# Fitting an antibody Fv to a DUF2922 protein

This site asks a binder to deal with several kinds of chemistry at once. An acidic patch lies near strands that display both arginines and greasy side chains, followed by an aromatic tail. Covering the nonpolar parts risks burying charges without partners. The target is a DUF2922 domain-containing protein from Chloroflexota, possibly just one domain of it.

Target sequence: MLMHDTKLLHVRFNGYSEELALDTLALRPNASDAELRVALAKHYDCAVEALDDYVVVREPQAIIIRPVAFYG

Starting Fv: VH: EVQLVESGGGLVQPGRSLRLSCTTSGFKFSKSIISWFRQAPGKGLEWVGFIRSKFRGYTAEYAAFVKGRFTISRDDSRSIAYLQMTSLKPEDTAVYYCSRIDKEERAFKYWGQGTLVTVSS VL: DILMTQTPLSLSVTPGQPASISCKSSQSLLDEFGFNLLYWYLQKPGQSPQLLIYEASNRASGVPERFSGSGSGTDFTLKIRRVEAEDVGVYYCMQEYEMPPTFGQGTKVEIK

Predicted structure:
Amino acid sequence: MLMHDTKLLHVRFNGYSEELALDTLALRPNASDAELRVALAKHYDCAVEALDDYVVVREPQAIIIRPVAFYG
Amino acid sequence: EVQLVESGGGLVQPGRSLRLSCTTSGFKFSKSIISWFRQAPGKGLEWVGFIRSKFRGYTAEYAAFVKGRFTISRDDSRSIAYLQMTSLKPEDTAVYYCSRIDKEERAFKYWGQGTLVTVSS
Amino acid sequence: DILMTQTPLSLSVTPGQPASISCKSSQSLLDEFGFNLLYWYLQKPGQSPQLLIYEASNRASGVPERFSGSGSGTDFTLKIRRVEAEDVGVYYCMQEYEMPPTFGQGTKVEIK
């Protein structure tokens, strides 16, 4: 059985973690890092530059977006 | 090419002040976190503090030993970070490094060559 | 603060032989996303620190394949499969799991 390739965003923002579906943010599974940051800035109502010190880590089943290590 | 160059070290007497500079090039300084580390002669590495970007409010964090004596600042127009040290003690004698995080490897990858601060009578 | 304990503090190795350095942390460095926030640096004589391994097991760009990192939680190992003369220096583990970032005491690696 072929499973739908559903990726979740695992986001840590301002000390809060949540899981977001890509389609909830109107994103395709192959969205670029820039597109992810723009969508998340809109979601959190912040400037996109506030996510400049966040990293995007792409895993087979998830996309992780978080501050660099202990800075967030 | 990413470069960081520390300057401003020297011999100072206890109780005096000194400002170190971290002059940078080859990256978007205004978007970067800049951290200071130090290494006493013959000893290991120790974190001093860091300063966040403009879009994180230029907030800074410091190691406990700083106890309000050091202040990290930055001038984004010149791509320079500063470490202002006051009330210097002999135990502050160290090589001071600035460093920048690499987002792809998520680590302090880029380091300057260091500048020596000697605090002695 | 997280205490980082390295063993041994000194190694003398014949060129071409393996070397292994242990780093133990006073608490787990495994984050909520499954990453071990443990880093290895080499400081060659007279130089600034050079990143070797990030997040416990990933070689940094330009680092020779003879270097490998392993471990999880509180116990980590850096291995050099065949030590070369250019590998001399002091090796540090460092954690970025929580403030303040902290280093091990260092392991000095010498030839012979």
């Amino acid at each position: 059985m072929l499973m739908h390739d559903t990726k979740l965003l695992h986001v840590r923002f301002n000390g809060y973690s949540e899981e977001l579906a890509l389609d909830t943010l109107a994103l395709r599974p192959n969205a670029s890092d820039a597109e992810l940051r723009v969508a998340l800035a809109k979601h959190y109502d912040c400037a996109v530059e506030a996510l400049d010190d966040y990293v995007v880590v792409r895993e087979p089943q998830a996309i992780i977006i978080r501050p660099v290590a202990f800075y967030g | 090419e990413v470069q960081l160059v520390e300057s401003g070290g020297g011999l100072v007497q206890p109780g005096r002040s000194l400002r170190l500079s971290c002059t940078t090039s080859g990256f978007k300084f205004s978007k970067s976190i800049i951290s200071w580390f130090r290494q006493a002669p013959g000893k290991g590495l120790e974190w001093v503090g860091f300063i966040r970007s403009k879009f994180r409010g230029y907030t800074a964090e410091y190691a406990a030993f700083v106890k309000g004596r050091f202040t990290i600042s930055r001038d984004d127009s010149r791509s320079i970070a500063y470490l202002q040290m006051t009330s210097l003690k002999p135990e502050d004698t160290a090589v001071y490094y600035c460093s920048r995080i690499d987002k792809e490897e998520r680590a302090f990858k880029y380091w300057g060559q260091g500048t020596l601060v000697t605090v002695s009578s | 603060d997280i205490l980082m304990t390295q063993t041994p503090l000194s190694l003398s190795v014949t060129p071409g032989q393996p070397a292994s350095i242990s780093c133990k942390s006073s608490q787990s460095l495994l984050d909520e996303f499954g990453f071990n926030l443990l880093y290895w640096y080499l400081q060659k004589p007279g130089q600034s620190p050079q990143l070797l391994i990030y997040e416990a097991s990933n070689r940094a760009s330009g680092v020779p394949e003879r270097f490998s990192g392993s471990g999880s939680g509180t116990d980590f190992t850096l291995k050099i499969r065949r030590v070369e003369a250019e590998d001399v220096g002091v090796y540090y583990c460092m954690q970025e799991y929580e403030m303040p970032p902290t280093f091990g005491q260092g392991t000095k690696v010498e030839i012979k």

All structures and binding effects here are computed, not measured, and may be mistaken. Binder residues carry HC (heavy chain) or LC (light chain), and all others belong to the target. Numbering is sequential along each chain. Each variant is built on the current lead, initially the starting Fv.

## The HC at the acidic patch and aromatic tail

Set against the current lead, HC K31R + HC F50L is predicted to be inferior. HC Lys31 forms a salt bridge with target Asp52, while HC Phe50 rests against Phe70 and Tyr71. Arginine keeps the charge but changes its shape, and leucine replaces a flat ring with a branch. The variant has no reliable modelled pose, so I can't assign blame.

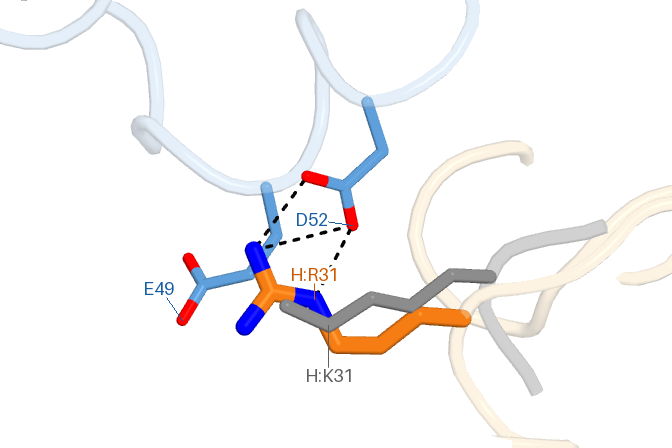
HC K31R near target Glu49 and Asp52, with the old side chain gray, the new one orange and target residues blue. In every panel, a dashed line is a polar contact in that particular model; the description keeps to bonds found in a majority of the models.

HC F50I + HC F55D seems to hurt predicted binding. Besides exchanging the same ring, it replaces HC Phe55, which lies against target Glu49, with a carboxylate. Repulsion between the acids is plausible, but no convincing pose emerges to check it. The starting Fv stays the lead.

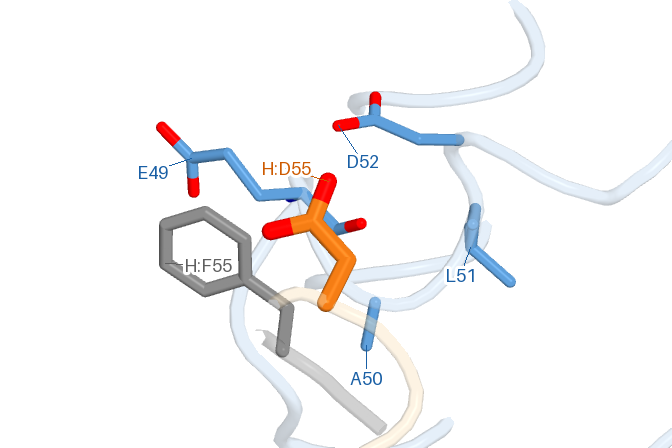
HC F55D, overlaid on the earlier design's pose, with target Glu49, Ala50, Leu51 and Asp52.

## The target's arginines and neighboring strands

If I had to sum up the prediction for LC L37Y + LC Y97F, it'd be much better. Neither original residue makes steady contact. LC Tyr37 now hydrogen-bonds to target Arg12 and Arg66 and packs against Arg66, Ala69 and Phe70, while LC Phe97 also meets Phe70. Nearby, LC Asp31 gains a salt bridge to Arg12, and LC Phe35 settles against Arg66.

Tyrosine suits such a boundary, since its ring covers nonpolar surface while its hydroxyl accepts hydrogen bonds. The substitutions share the credit, and both carry forward.

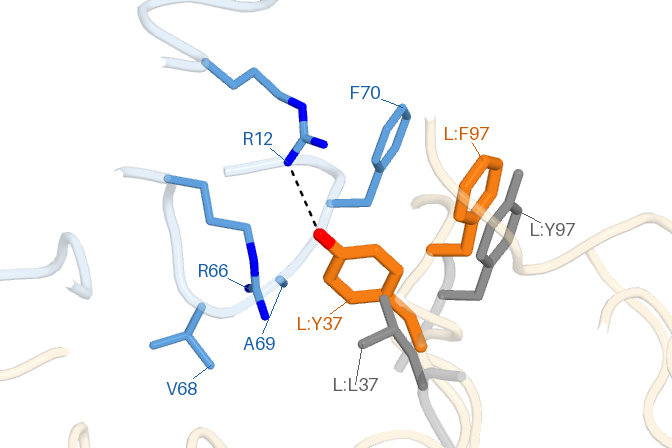
LC L37Y + LC Y97F with target Arg12, Arg66, Ala69 and Phe70.

The HC S32T + HC K103L + LC E96L variant is computed to bind better than the current lead. HC Lys103 hydrogen-bonds to the backbone of target Asp52 but sits close to the similarly charged Arg37. Leucine gives up that bond and the repulsion while still covering Asp53 and Val55.

LC Leu96 keeps the glutamate's packing against Ala69 and Tyr71 and its backbone hydrogen bond with Phe70. HC position 32 makes no steady contact either way. Shedding poorly placed charges may explain the gain, though no substitution is isolated here. This becomes the lead.

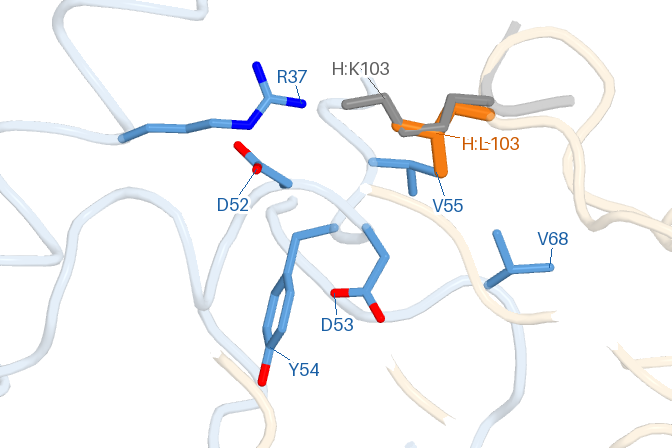
HC K103L with target Arg37, Asp52, Asp53 and Val55.

LC Y37L + LC E55K appears to hurt predicted binding badly, and no dependable pose remains. It removes the tyrosine's hydrogen bonds and turns LC Glu55, the salt-bridge partner of target Arg66, into a positive charge. Both changes take partners from that arginine, which probably matters.

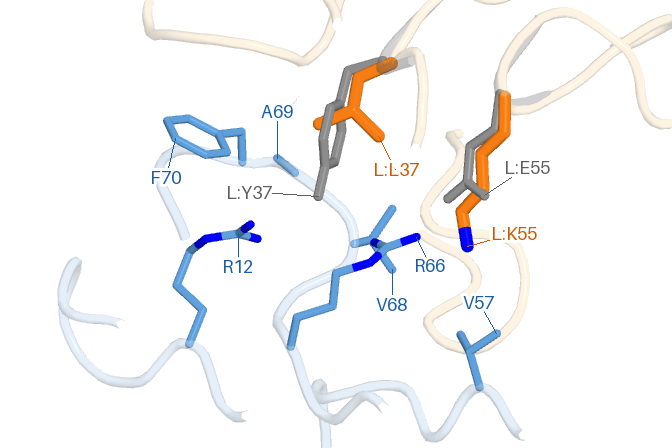
LC Y37L + LC E55K, overlaid on the earlier design's pose, with target Arg12, Arg66 and Phe70.

My summary of the forecast for HC D102W + LC F33I is much worse. HC Asp102 only grazes target Val68, and tryptophan may not fit there. LC Phe33 spreads across His10, Arg12 and Ile64, a surface isoleucine would cover less fully. Without a trustworthy pose, either explanation is possible.

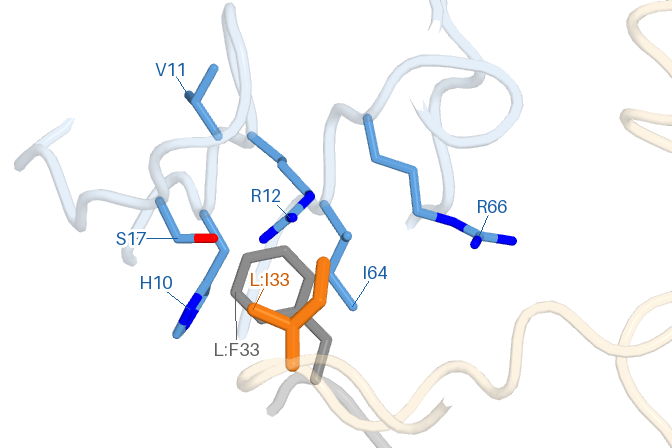
LC F33I with target His10, Arg12, Ile64 and Arg66.

Compared with the current lead, HC R56Q + HC R106G + LC L96D comes out far inferior in predicted binding. Glutamine cannot keep HC Arg56's salt bridge to target Asp53. Glycine removes the side chain with which HC Arg106 covers Val55, Val57 and Val68, and aspartate puts a short, charged group where LC Leu96 meets Ala69 and Tyr71. The pose is uncertain, and the costs can't be separated. The lead is unchanged.

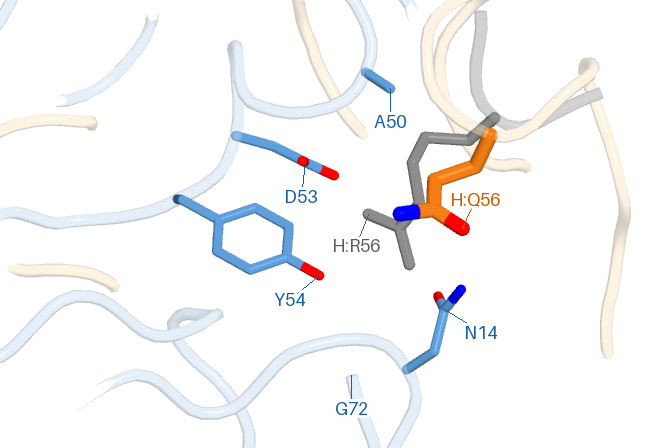
HC R56Q, overlaid on the earlier design's pose, with target Ala50, Asp53 and Tyr54.

## The second and third HC loops

HC F50M seems to help predicted binding. In the current lead HC Phe50 touches target Tyr71, whereas methionine makes no steady contact, so the contacts don't explain the gain. Perhaps a flexible, unbranched chain lets its neighbors settle. Leucine and isoleucine appeared only alongside other substitutions in an earlier background, so they aren't clean comparisons. The methionine carries forward.

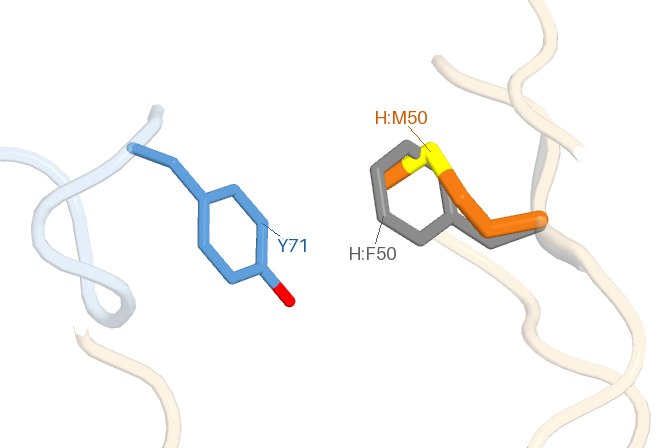
HC F50M beside target Tyr71.

In a word, the prediction for HC L103R is worse. Arginine recovers the lysine's hydrogen bond to the backbone of target Asp52 and touches Tyr54, but it presses a positive charge against Arg37. Leucine's packing on Asp53 and Val55 disappears, and HC Arg106 loses Val57. Together with the earlier lysine replacement, this suggests that neutral packing is worth more here than the hydrogen bond.

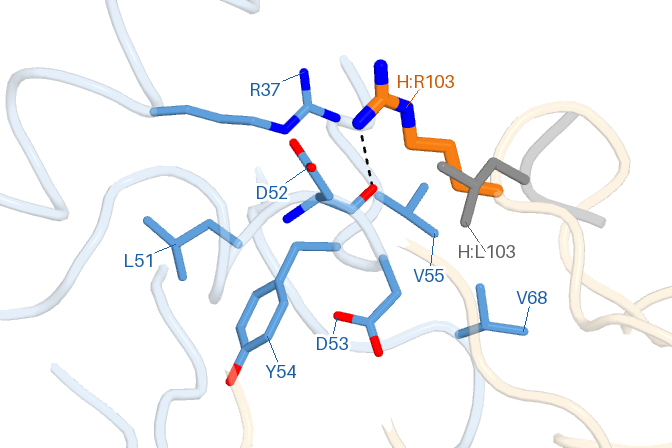
HC L103R with target Arg37, Asp52, Tyr54 and Val55.

The HC F55P variant is essentially indistinguishable from the current lead in computed binding. HC Phe55 lies against target Ala47, Glu49 and Ala50, and proline keeps all but Ala47. A compact nonpolar residue apparently suffices at this spot. With no clear gain, phenylalanine stays.

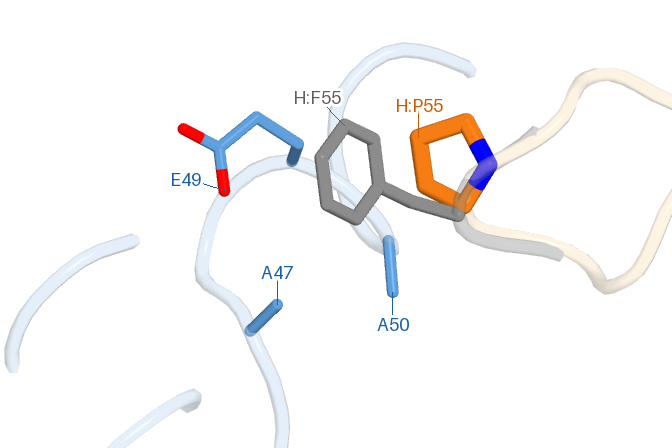
HC F55P with target Ala47, Glu49 and Ala50.

HC R106P looks severely damaging to predicted binding and leaves no credible pose. HC Arg106 might seem a liability because it sits near target Arg66, but it also lies across Val55, Val57 and Val68. Proline lacks that reach and constrains the backbone, so lost packing and a distorted loop are both candidates.

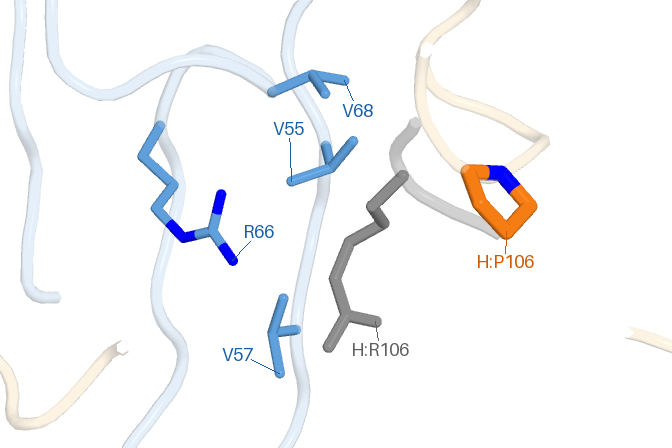
HC R106P, overlaid on the earlier design's pose, with target Val55, Val57, Arg66 and Val68.

I'd sum up HC R106D + LC F33W + LC Y37I as much worse in the model. Aspartate could in principle attract target Arg66, but it is short and poorly suited to the valines. Tryptophan enlarges the ring beside His10 and Ile64, and isoleucine cannot make LC Tyr37's hydrogen bonds. No pose is reliable enough to tell these effects apart, though every replacement tried for HC Arg106 shortens it and belongs to a much poorer variant.

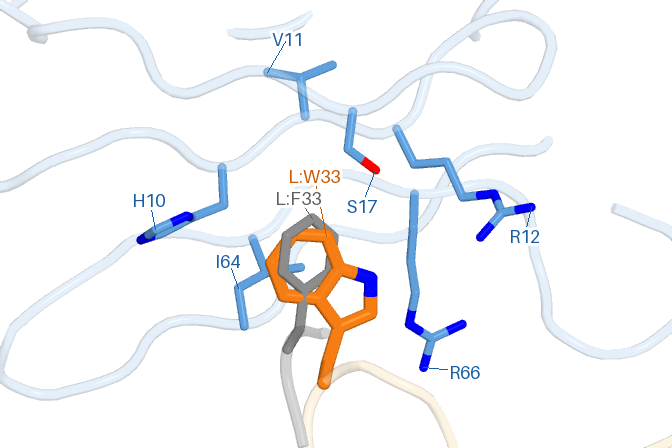
LC F33W with target His10, Arg12, Ile64 and Arg66.

## Around the target's last residues

Against the current lead, HC R52T gives inferior predicted binding. HC Arg52 hydrogen-bonds to the backbone of target Gly72, while the shorter threonine makes no steady contact. LC Leu96 and LC Pro101 also lose their packing against Tyr71, suggesting that the arginine holds the tail in place for the other chain.

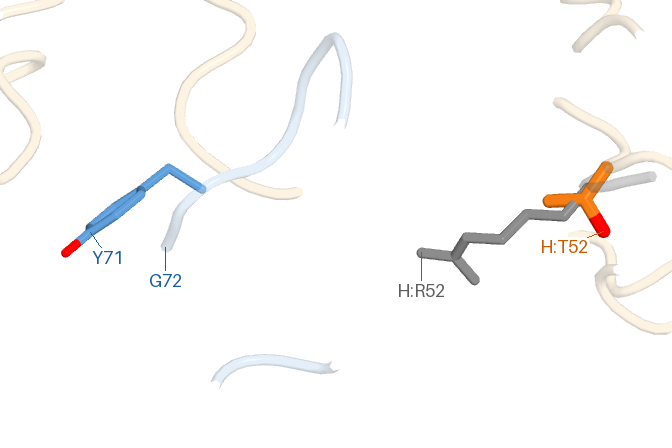
HC R52T with target Tyr71 and Gly72.

LC M99W seems to hurt computed binding. LC Met99 packs against target Tyr71, but tryptophan instead meets Ala69 and Gly72, hydrogen-bonding to the latter's backbone. LC Phe97 gains backbone hydrogen bonds with Phe70 and Tyr71, and LC Leu96 reaches Val68. However, LC Leu96 and LC Pro101 both lose Tyr71. As in the previous variant, disturbed packing around that ring accompanies a poorer result, and here the new bonds apparently don't compensate.

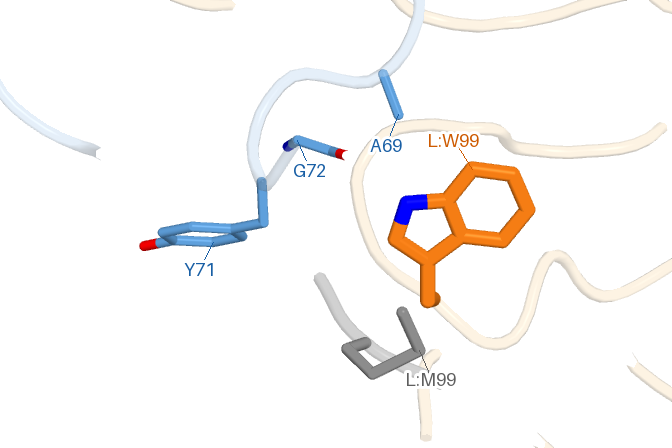
LC M99W with target Ala69, Tyr71 and Gly72.

My short verdict on LC E55D + LC M99F is much worse, as predicted. Aspartate keeps the charge of LC Glu55 but may fall short of target Arg66. Phenylalanine puts a rigid ring where methionine adapts to Tyr71. No firm pose shows which matters more, and the lead stands.

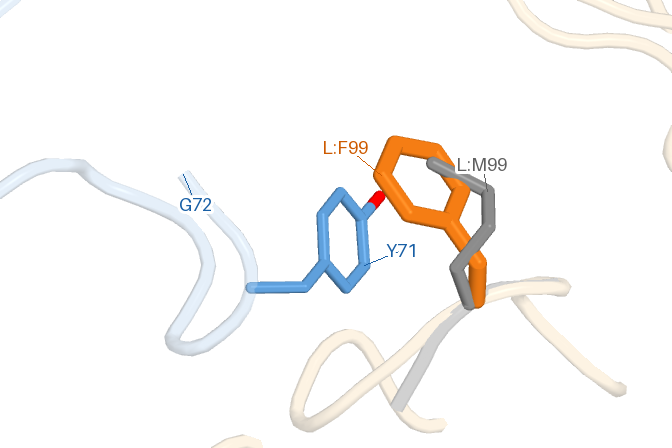
LC E55D + LC M99F is overlaid on the earlier design's pose, showing LC M99F with target Tyr71 and Gly72.

## The resulting interface

The best design is HC S32T + HC F50M + HC K103L + LC L37Y + LC E96L + LC Y97F. It has a confidently modelled interface and is predicted to bind far better than the starting Fv.

Final Fv: VH: EVQLVESGGGLVQPGRSLRLSCTTSGFKFSKTIISWFRQAPGKGLEWVGMIRSKFRGYTAEYAAFVKGRFTISRDDSRSIAYLQMTSLKPEDTAVYYCSRIDLEERAFKYWGQGTLVTVSS VL: DILMTQTPLSLSVTPGQPASISCKSSQSLLDEFGFNYLYWYLQKPGQSPQLLIYEASNRASGVPERFSGSGSGTDFTLKIRRVEAEDVGVYYCMQLFEMPPTFGQGTKVEIK

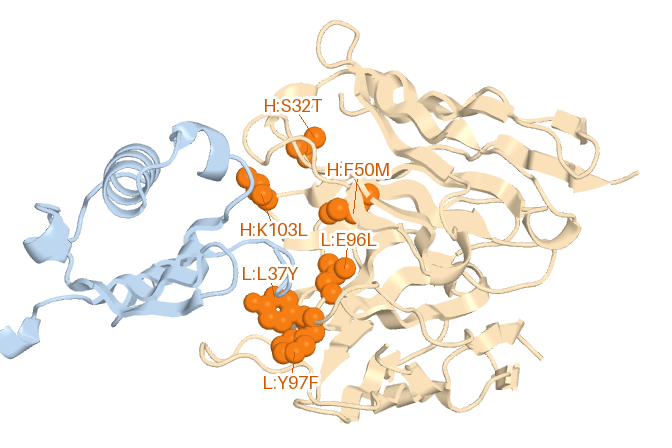
The whole final complex, with the target pale blue, the binder pale orange and side chains that differ from the start as orange spheres.

## What this target wants

The predictions favor surrounding target Arg12 and Arg66 with acids and aromatic rings. LC Asp31, LC Glu32 and LC Glu55 supply the charge, LC Tyr37 hydrogen-bonds to both arginines, and LC Phe33 and LC Phe35 cover the adjacent strands. At the acidic patch, HC Lys31 and HC Arg56 pair with Asp52 and Asp53. The target's valines appear to suit neutral leucine at HC 103 and a long side chain at HC 106.

For the tail, the predictions favor LC Phe97 against Phe70, nonpolar packing around Tyr71 from LC Leu96, LC Met99 and LC Pro101, and HC Arg52 reaching Gly72. Flexible methionine is preferred to phenylalanine at HC 50, while HC 55 tolerates either phenylalanine or proline.

The computed results argue against positive charge near target Arg37, bulky aromatics at LC 99, shortening HC Arg52 or HC Arg106, and stripping Arg66 of its partners. Only some of these were tested singly, so treat the others as leads to check.